The starting design was a nanobody directed against a DUF3107 domain-containing protein from Canibacter zhoujuaniae, and it sat with its CDR1 loop along a strand of the target. All structures and outcomes described here were computed, and none has been tested in the laboratory.

Target sequence: MEIRVGIRNNPSVISFESSESAAAIKDQLTSALNSGEKVVSLKDDKGREIVIVVEAITHIEIGADQPRKVGFIN

Starting nanobody, numbered sequentially along the chain: EVQLVESGGGLVQPGGSLRLSCVGSGRISFILLRGWYRQAPGQEPEFLARITLTGSTDYADSVKGRFTISRDLAKSTVYLQMDYLKPEDTAVYYCNAYTGEYGYDAWGQGTQVTVSS

Backbone model:
């Protein structure tokens, strides 16, 4: 499933695939934000660790497993 | 994309209280800014309150001390507690989600609040 993270002052998003469920990712992020963590750490489906500074986040999209449409590479 | 639905409006007497809710749905689960605005007929929209992803809040002077914004991240919901309501608080209340100039800006359909004896 695809995760997209918007970053302050950056028109680009951080995008990666996760093997965890959407509910698990949402629970992990909710817990980190409620406890005041300064960083969140997520894993992609290749085992890479993605570390994101909470203050830099503008939004997080947790998508169902929907591929992006081809024909508009936007 | 995010879809917002407000609820909790209604008719209340001066001095009364209401609690508004704004439930978010869609693929965007966490949003930098959630806020409340209101608009009376023939008036410009008025900012009331906002809350950041980290929980910081900001209020318009006109409602500071009477209105309280809060949120429940697990439910994708923000709340506006309105106390000591006055006839001038009569308006349609809208919630908003804003992710910055490179993201999304979404509005609910509004909920009517009427303060009248």
């Amino acid at each position: 499933m695809e995760i997209r993270v918007g970053i302050r002052n950056n028109p680009s998003v951080i995008s990666f695939e996760s093997s965890e469920s959407a509910a698990a990712i949402k629970d992990q992020l909710t817990s980190a934000l409620n406890s005041g963590e300064k960083v969140v750490s997520l894993k992609d489906d290749k085992g890479r660790e993605i570390v994101i500074v909470v203050e830099a986040i503008t939004h997080i999209e947790i998508g169902a497993d929907q591929p992006r449409k081809v024909g508009f590479i936007n | 994309e995010v879809q917002l639905v407000e609820s909790g409006g209604g008719l209340v007497q001066p001095g009364g209280s209401l609690r508004l809710s704004c439930v978010g749905s869609g693929r965007i689960s966490f949003i930098l800014l959630r806020g409340w605005y209101r608009q009376a007929p023939g008036q410009e929209p008025e900012f009331l309150a906002r809350i950041t992803l980290t929980g910081s809040t900001d209020y318009a002077d006109s409602v500071k001390g009477r209105f309280t914004i809060s949120r429940d991240l697990a439910k994708s919901t923000v709340y506006l507690q309105m106390d000591y309501l006055k006839p001038e608080d009569t308006a349609v209340y809208y919630c908003n989600a804003y992710t910055g100039e490179y993201g999304y800006d979404a509005w609910g359909q509004g909920t009517q609040v009427t303060v009248s004896s």

The CDR1 backbone formed hydrogen bonds with the target's Thr58, Ile60 and Ile62. The binder's Phe30, Leu53 and Leu73 lay against a neighbouring target helix, and Arg27 paired with the target's Glu61. CDR3 reached the target's His59 and the loop around its Asn9 and Asn10. Each trial placed one or more replacements in the best binder so far, called the template, and was judged against it.

The first trial, S29W in CDR1, gave a large predicted loss. Ser29 had rested on the target's Ile62 while its backbone bonded to the target's Ile60. With tryptophan, the binder could not be placed reliably, perhaps because the bulky ring disturbed this close approach of the backbones.

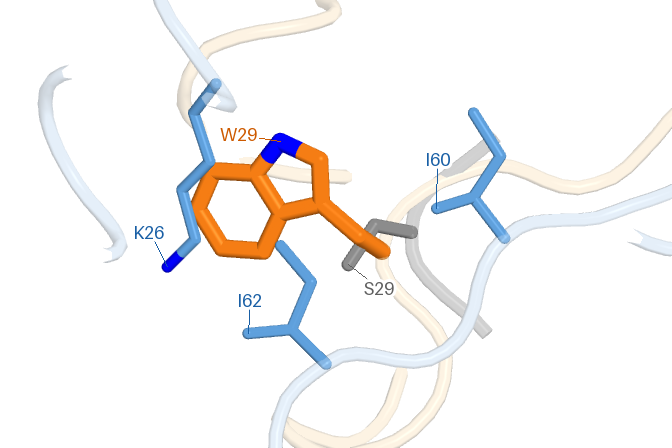
S29W near target Lys26, Ile60 and Ile62, with the old side chain in gray, the new one in orange and target residues in blue. Dashes in these pictures mark polar contacts in a single prediction; the description keeps to bonds found in a majority of the models.

Y104H, in CDR3, also brought a large predicted loss. Tyr104 had lain against the target's His59, and the variant had no dependable binding mode. The smaller, more polar imidazole was presumably a poor substitute for the broad tyrosine ring.

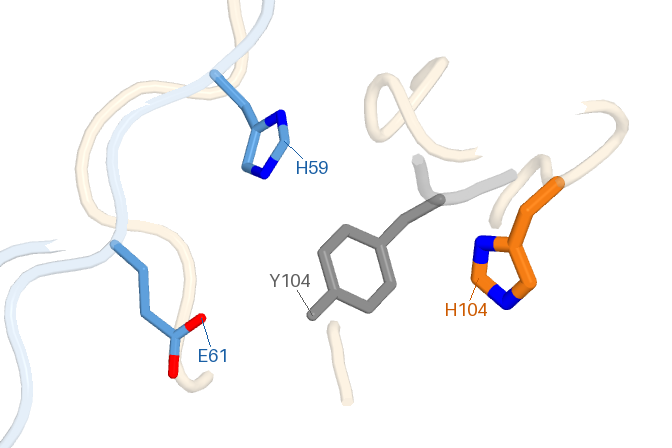
Y104H, laid onto the template's pose, with target His59 and Glu61.

Combining R27Y in CDR1 with L53K in CDR2 led to a steep predicted loss. Arg27 had formed the salt bridge to the target's Glu61, and Leu53 had covered the target's Leu33 and Ile57. The variant's placement was uncertain, and either the removal of an ion pair or the arrival of a charge at a nonpolar patch could have been responsible.

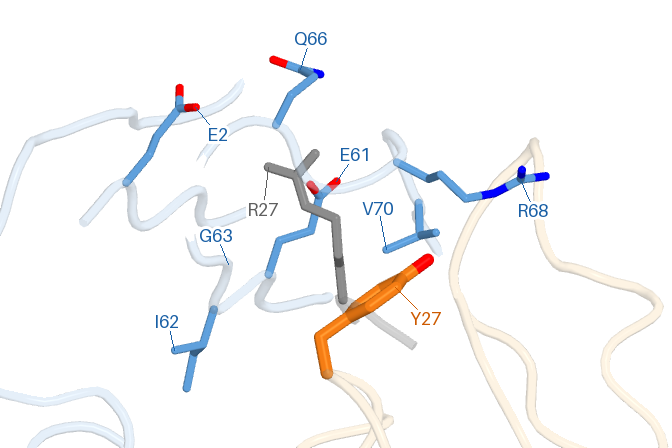
R27Y with nearby target residues, including Glu2, Glu61 and Ile62.

For L53Y alone, the predicted loss was again large. Tyrosine kept much of leucine's nonpolar character, yet no credible complex emerged. The patch formed by the target's Leu33 and Ile57 seemed to suit a compact aliphatic group better than a long, rigid ring.

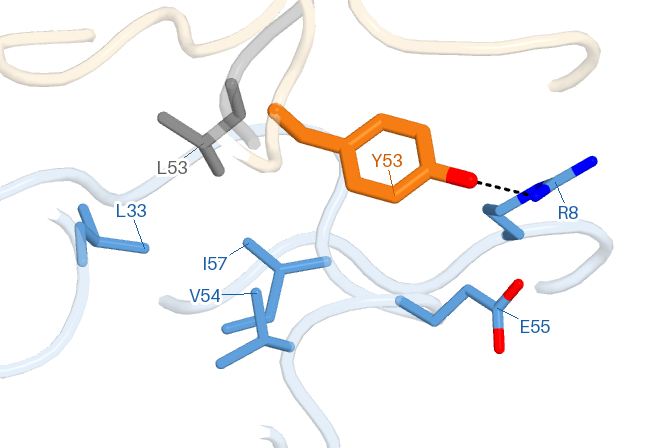
L53Y with target Leu33, Val54, Glu55 and Ile57.

The CDR3 pair Y102N and Y104H produced a large predicted loss. Tyr102 had covered the target's Asn9, Asn10 and Pro11, and Tyr104 its His59, but neither new residue held a consistent contact. Since Y104H had been as damaging alone, the trial said little about Asn102.

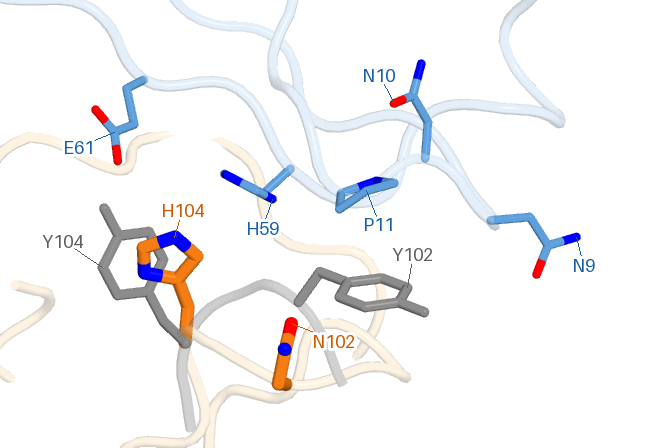
Y102N and Y104H with target Asn9, Asn10, Pro11, His59 and Glu61.

S29R resulted in a heavy predicted loss. Where serine had fitted beside the target's Ile60 and Ile62, arginine left the binder without a trustworthy position. A long, charged side chain was probably hard to accommodate between the paired backbones and the nonpolar surface.

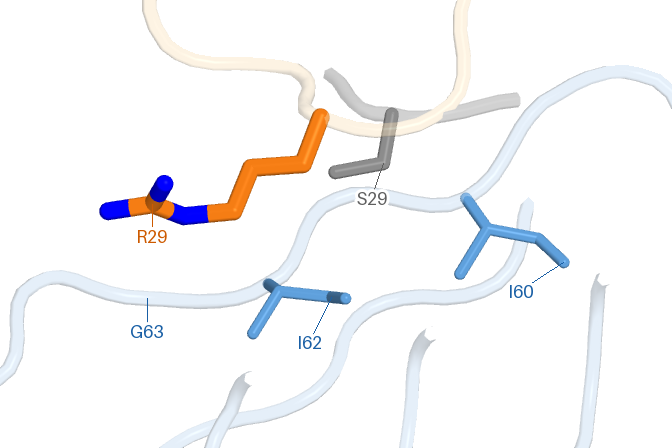
S29R with target Ile60, Ile62 and Gly63.

T99S together with Y102N, both in CDR3, gave a predicted gain. Thr99 had touched the target's His59, and Ser99 reached its Thr58 as well. Asn102 exchanged the tyrosine's packing for a hydrogen bond to the backbone of the target's Asn10. Elsewhere, the binder's Ile31 settled against target His59, and Tyr104 bonded to target Glu61. The smaller residues may have let the loop seat more closely, although their contributions could not be separated. Both were carried forward in the new template.

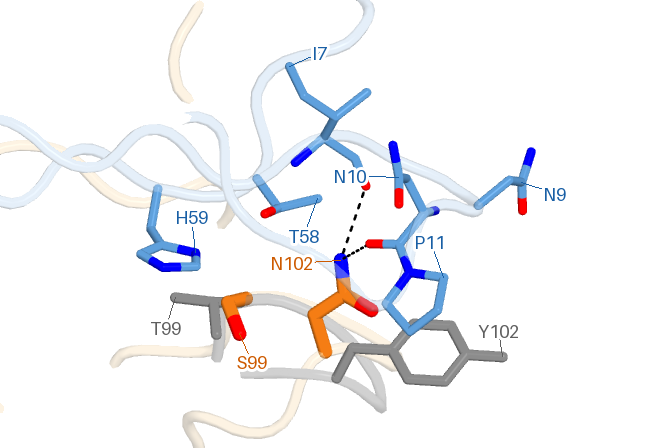
T99S and Y102N with target Asn9, Asn10, Pro11, Thr58 and His59.

I31S with L32A, in CDR1, yielded a predicted loss. Ala32 preserved leucine's backbone bond and packing with the target's Thr58, but Ser31 only grazed the target's His59, against which isoleucine had rested. The binder's Arg27 also lost its backbone bond to target Ile62. Trimming both side chains may have loosened the loop.

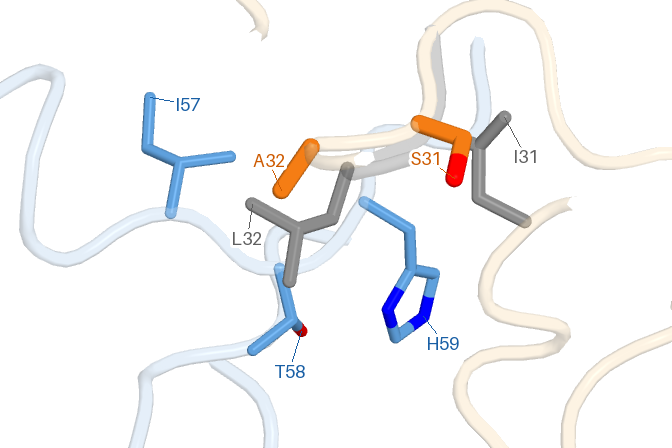
I31S and L32A with target Ile57, Thr58 and His59.

A large predicted loss followed R27K with F30D, and the complex became ill defined. Arg27 had been paired with the target's Glu2 and Glu61, and Phe30 had nestled among its Lys26, Leu29, Thr30, Leu33 and Ile60. Lysine conserved the positive charge, so a carboxylate in that largely nonpolar site was the likelier cause, though neither replacement was tried alone.

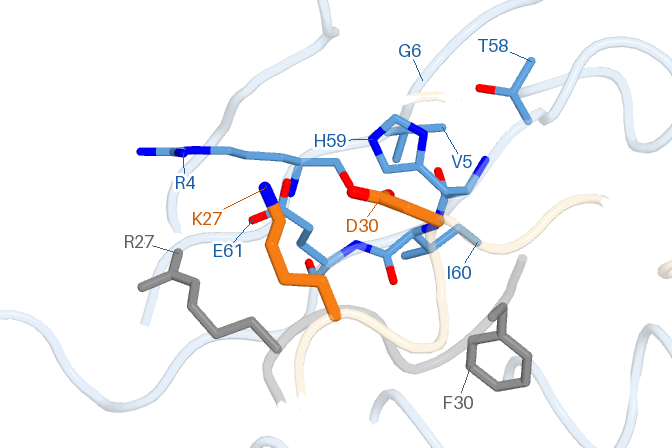
R27K and F30D, laid onto the template's pose, with target Arg4, His59, Ile60 and Glu61.

E101R, in CDR3, registered a predicted loss. Glu101 had bonded to the backbone of the target's Asn9. Arginine instead lay on the target's Gly6 and bonded to its Thr58 and to the backbone of its Ile7, Asn10 and Pro11, while the binder's Ile31 left target His59. The richer contacts did not explain the outcome, though a positive charge near the target's Arg8 may have been unfavorable.

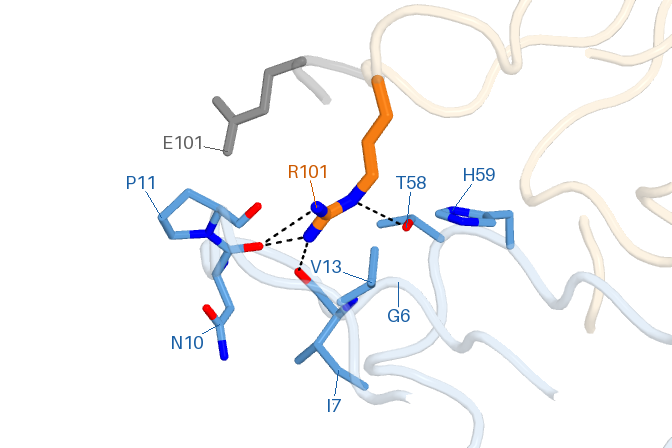
E101R, with the old binder laid onto the new pose, near target Gly6, Ile7, Asn10, Pro11 and Thr58.

With S99Q came a large predicted loss. Ser99 had fitted against the target's Thr58 and His59, whereas the glutamine variant could not be docked with any certainty. As threonine and serine had both been accommodated, the position appeared to lack room for a longer side chain.

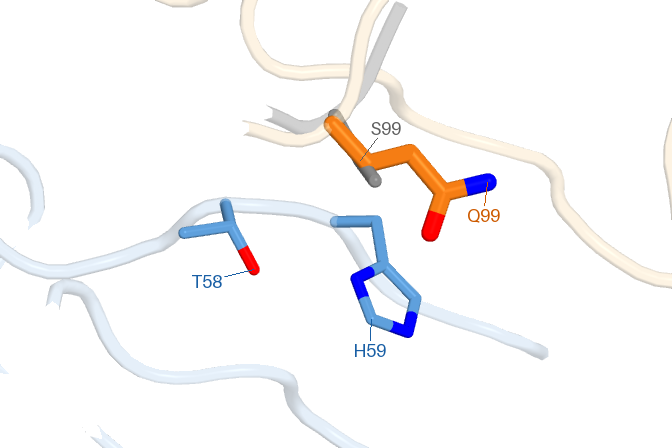
S99Q with target Thr58 and His59.

The replacement L32E delivered a predicted gain. Glutamate retained leucine's backbone bond and packing with the target's Thr58 and added a salt bridge to the target's Arg8, the most plausible source of the improvement. CDR3 also adjusted: Asn102 now bonded to target Thr58 and rested on target His59, as Ser99 withdrew from both. Glu32 joined Ser99 and Asn102 in the template.

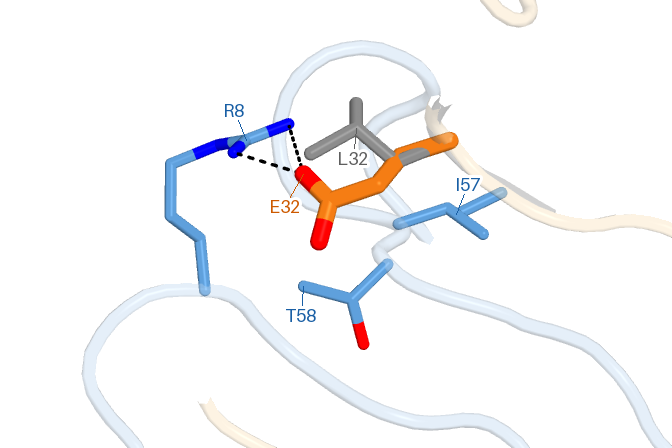
L32E with target Arg8, Ile57 and Thr58.

I28H, in CDR1, caused a large predicted loss. Ile28 had spanned the target's His59 and Glu61, but histidine touched only the glutamate, and the binder's Arg27 lost its salt bridge to that residue. The branched aliphatic side chain apparently fitted the strand's surface in a way the polar ring did not.

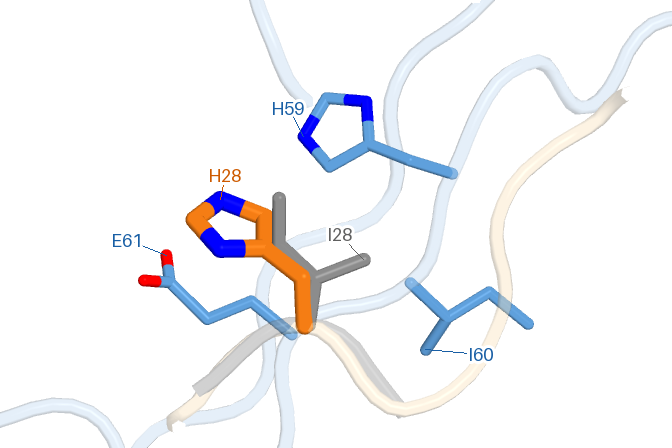
I28H with target His59, Ile60 and Glu61.

S29A incurred a severe predicted loss. Alanine kept serine's contacts with the target's Ile60 and Ile62, but the binder shifted. Its Leu73, Ser76 and Glu101 parted from the target's Thr30, Lys26 and Arg8, respectively. Bulk therefore could not account for every loss at this position. The serine hydroxyl may have helped shape CDR1, although the contacts did not show how.

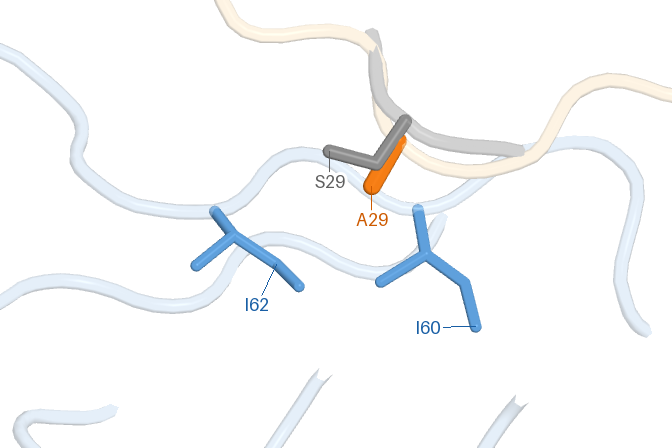
S29A with target Ile60 and Ile62.

The outcome of F30L with E32M was a large predicted loss. Leu30 still met the target's Leu29, Leu33 and Ile60, but fell short of its Lys26 and Thr30. Met32 stayed on the target's Thr58 without the charge needed to pair with its Arg8. The salt bridge from the binder's Arg27 to target Glu61 disappeared too. Reduced packing and lost ion pairs could each have contributed.

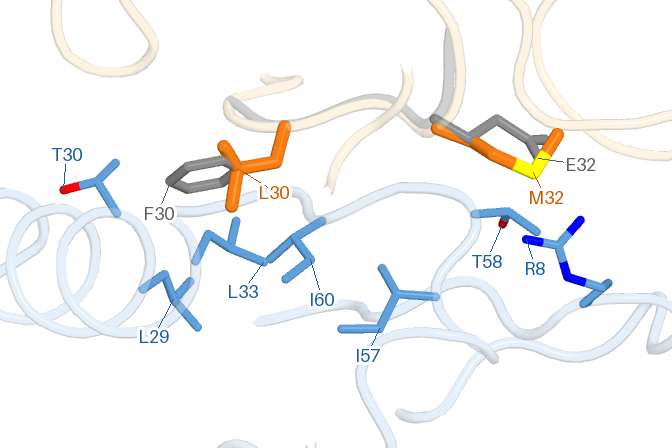
F30L and E32M with target Arg8, Leu29, Thr30, Leu33, Thr58 and Ile60.

I28L and F30T together gave a large predicted loss, with no reliable arrangement of the partners. Leucine moved the branch point of a side chain that had lain across the target's His59 and Glu61. Threonine offered far less nonpolar surface to the target's helix than phenylalanine, which seemed the greater disturbance, but the effects were not isolated.

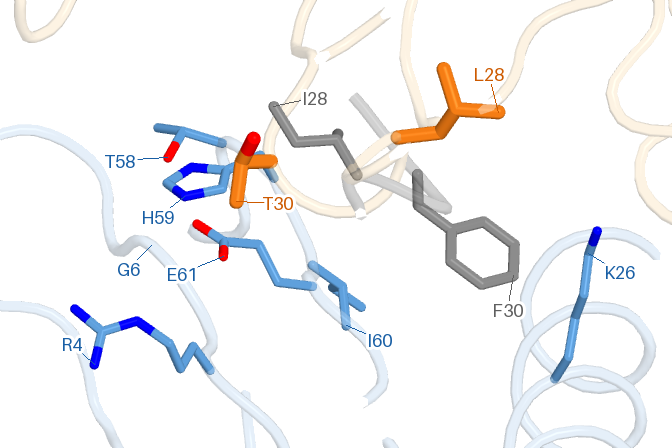
I28L and F30T, laid onto the template's pose, with target Lys26, His59, Ile60 and Glu61.

Pairing F30I with Y104S brought a steep predicted loss. Like leucine, Ile30 missed the target's Lys26 and Thr30. Ser104 maintained neither the tyrosine's packing on target His59 nor its bond to target Glu61. The binder moved, and its Glu101 and Asn102 lost contacts, suggesting that one or both aromatic rings had steadied the interface.

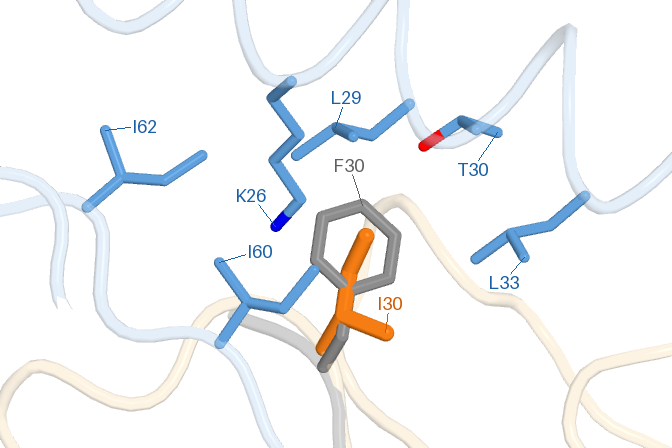
F30I with target Lys26, Leu29, Thr30, Leu33 and Ile60.

For I28Y, the result was a large predicted loss. Tyrosine made no lasting contact where isoleucine had covered the target's His59 and Glu61, and the binder's Ser29 came away from target Ile62. A new hydrogen bond from the binder's Tyr104 to target His59 did not compensate. As with histidine, a flat ring seemed ill suited to the site.

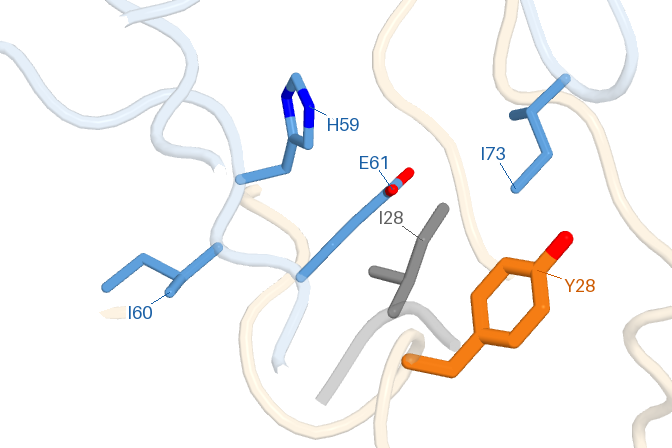
I28Y with target His59, Ile60 and Glu61.

E101P led to a large predicted loss. Glu101 had rested against the target's Arg8 and bonded to the backbone of its Asn9, and proline did neither. The binder's Asn102 also left target Thr58 and His59. Proline removed the negative charge, as arginine had, and probably constrained the CDR3 backbone as well.

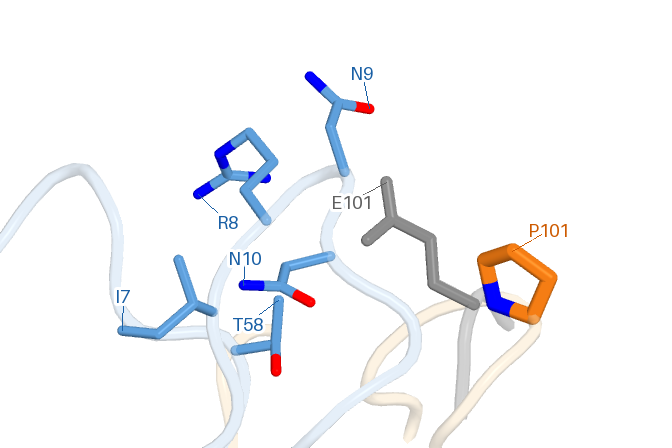
E101P with target Arg8, Asn9, Asn10 and Thr58.

The best design overall carried L32E, T99S and Y102N. It represented a predicted gain over the start, with moderate confidence in the modelled interface.

Final nanobody: EVQLVESGGGLVQPGGSLRLSCVGSGRISFIELRGWYRQAPGQEPEFLARITLTGSTDYADSVKGRFTISRDLAKSTVYLQMDYLKPEDTAVYYCNAYSGENGYDAWGQGTQVTVSS

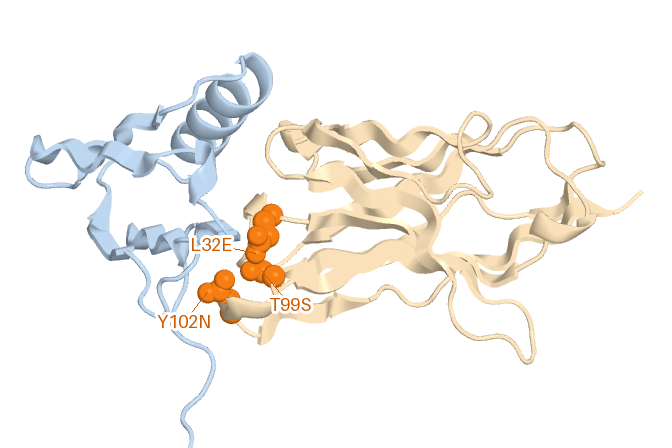
The whole final complex, with the target in pale blue, the binder in pale orange and side chains that differ from the start as orange spheres.

The predictions favored a binder whose CDR1 backbone paired with the target strand from Thr58 to Ile62, with isoleucine at binder position 28 and serine at 29. Against the target's helix they favored the large aromatic Phe30 and the aliphatic Leu53. Around the target's His59 and Glu61, the preferred binder side chains were Ile31, Tyr104 and the positively charged Arg27, while the target's Arg8 was best met by glutamates at binder positions 32 and 101. A small serine at 99 and a polar asparagine at 102 were favored as a pair. The changes to avoid were other rings at 28 or 104, a ring at 53, a longer side chain at 99, and any departure from Ser29 or Glu101 among those tried. Smaller or charged residues at 30 also fared poorly, though they were only ever tried alongside another replacement.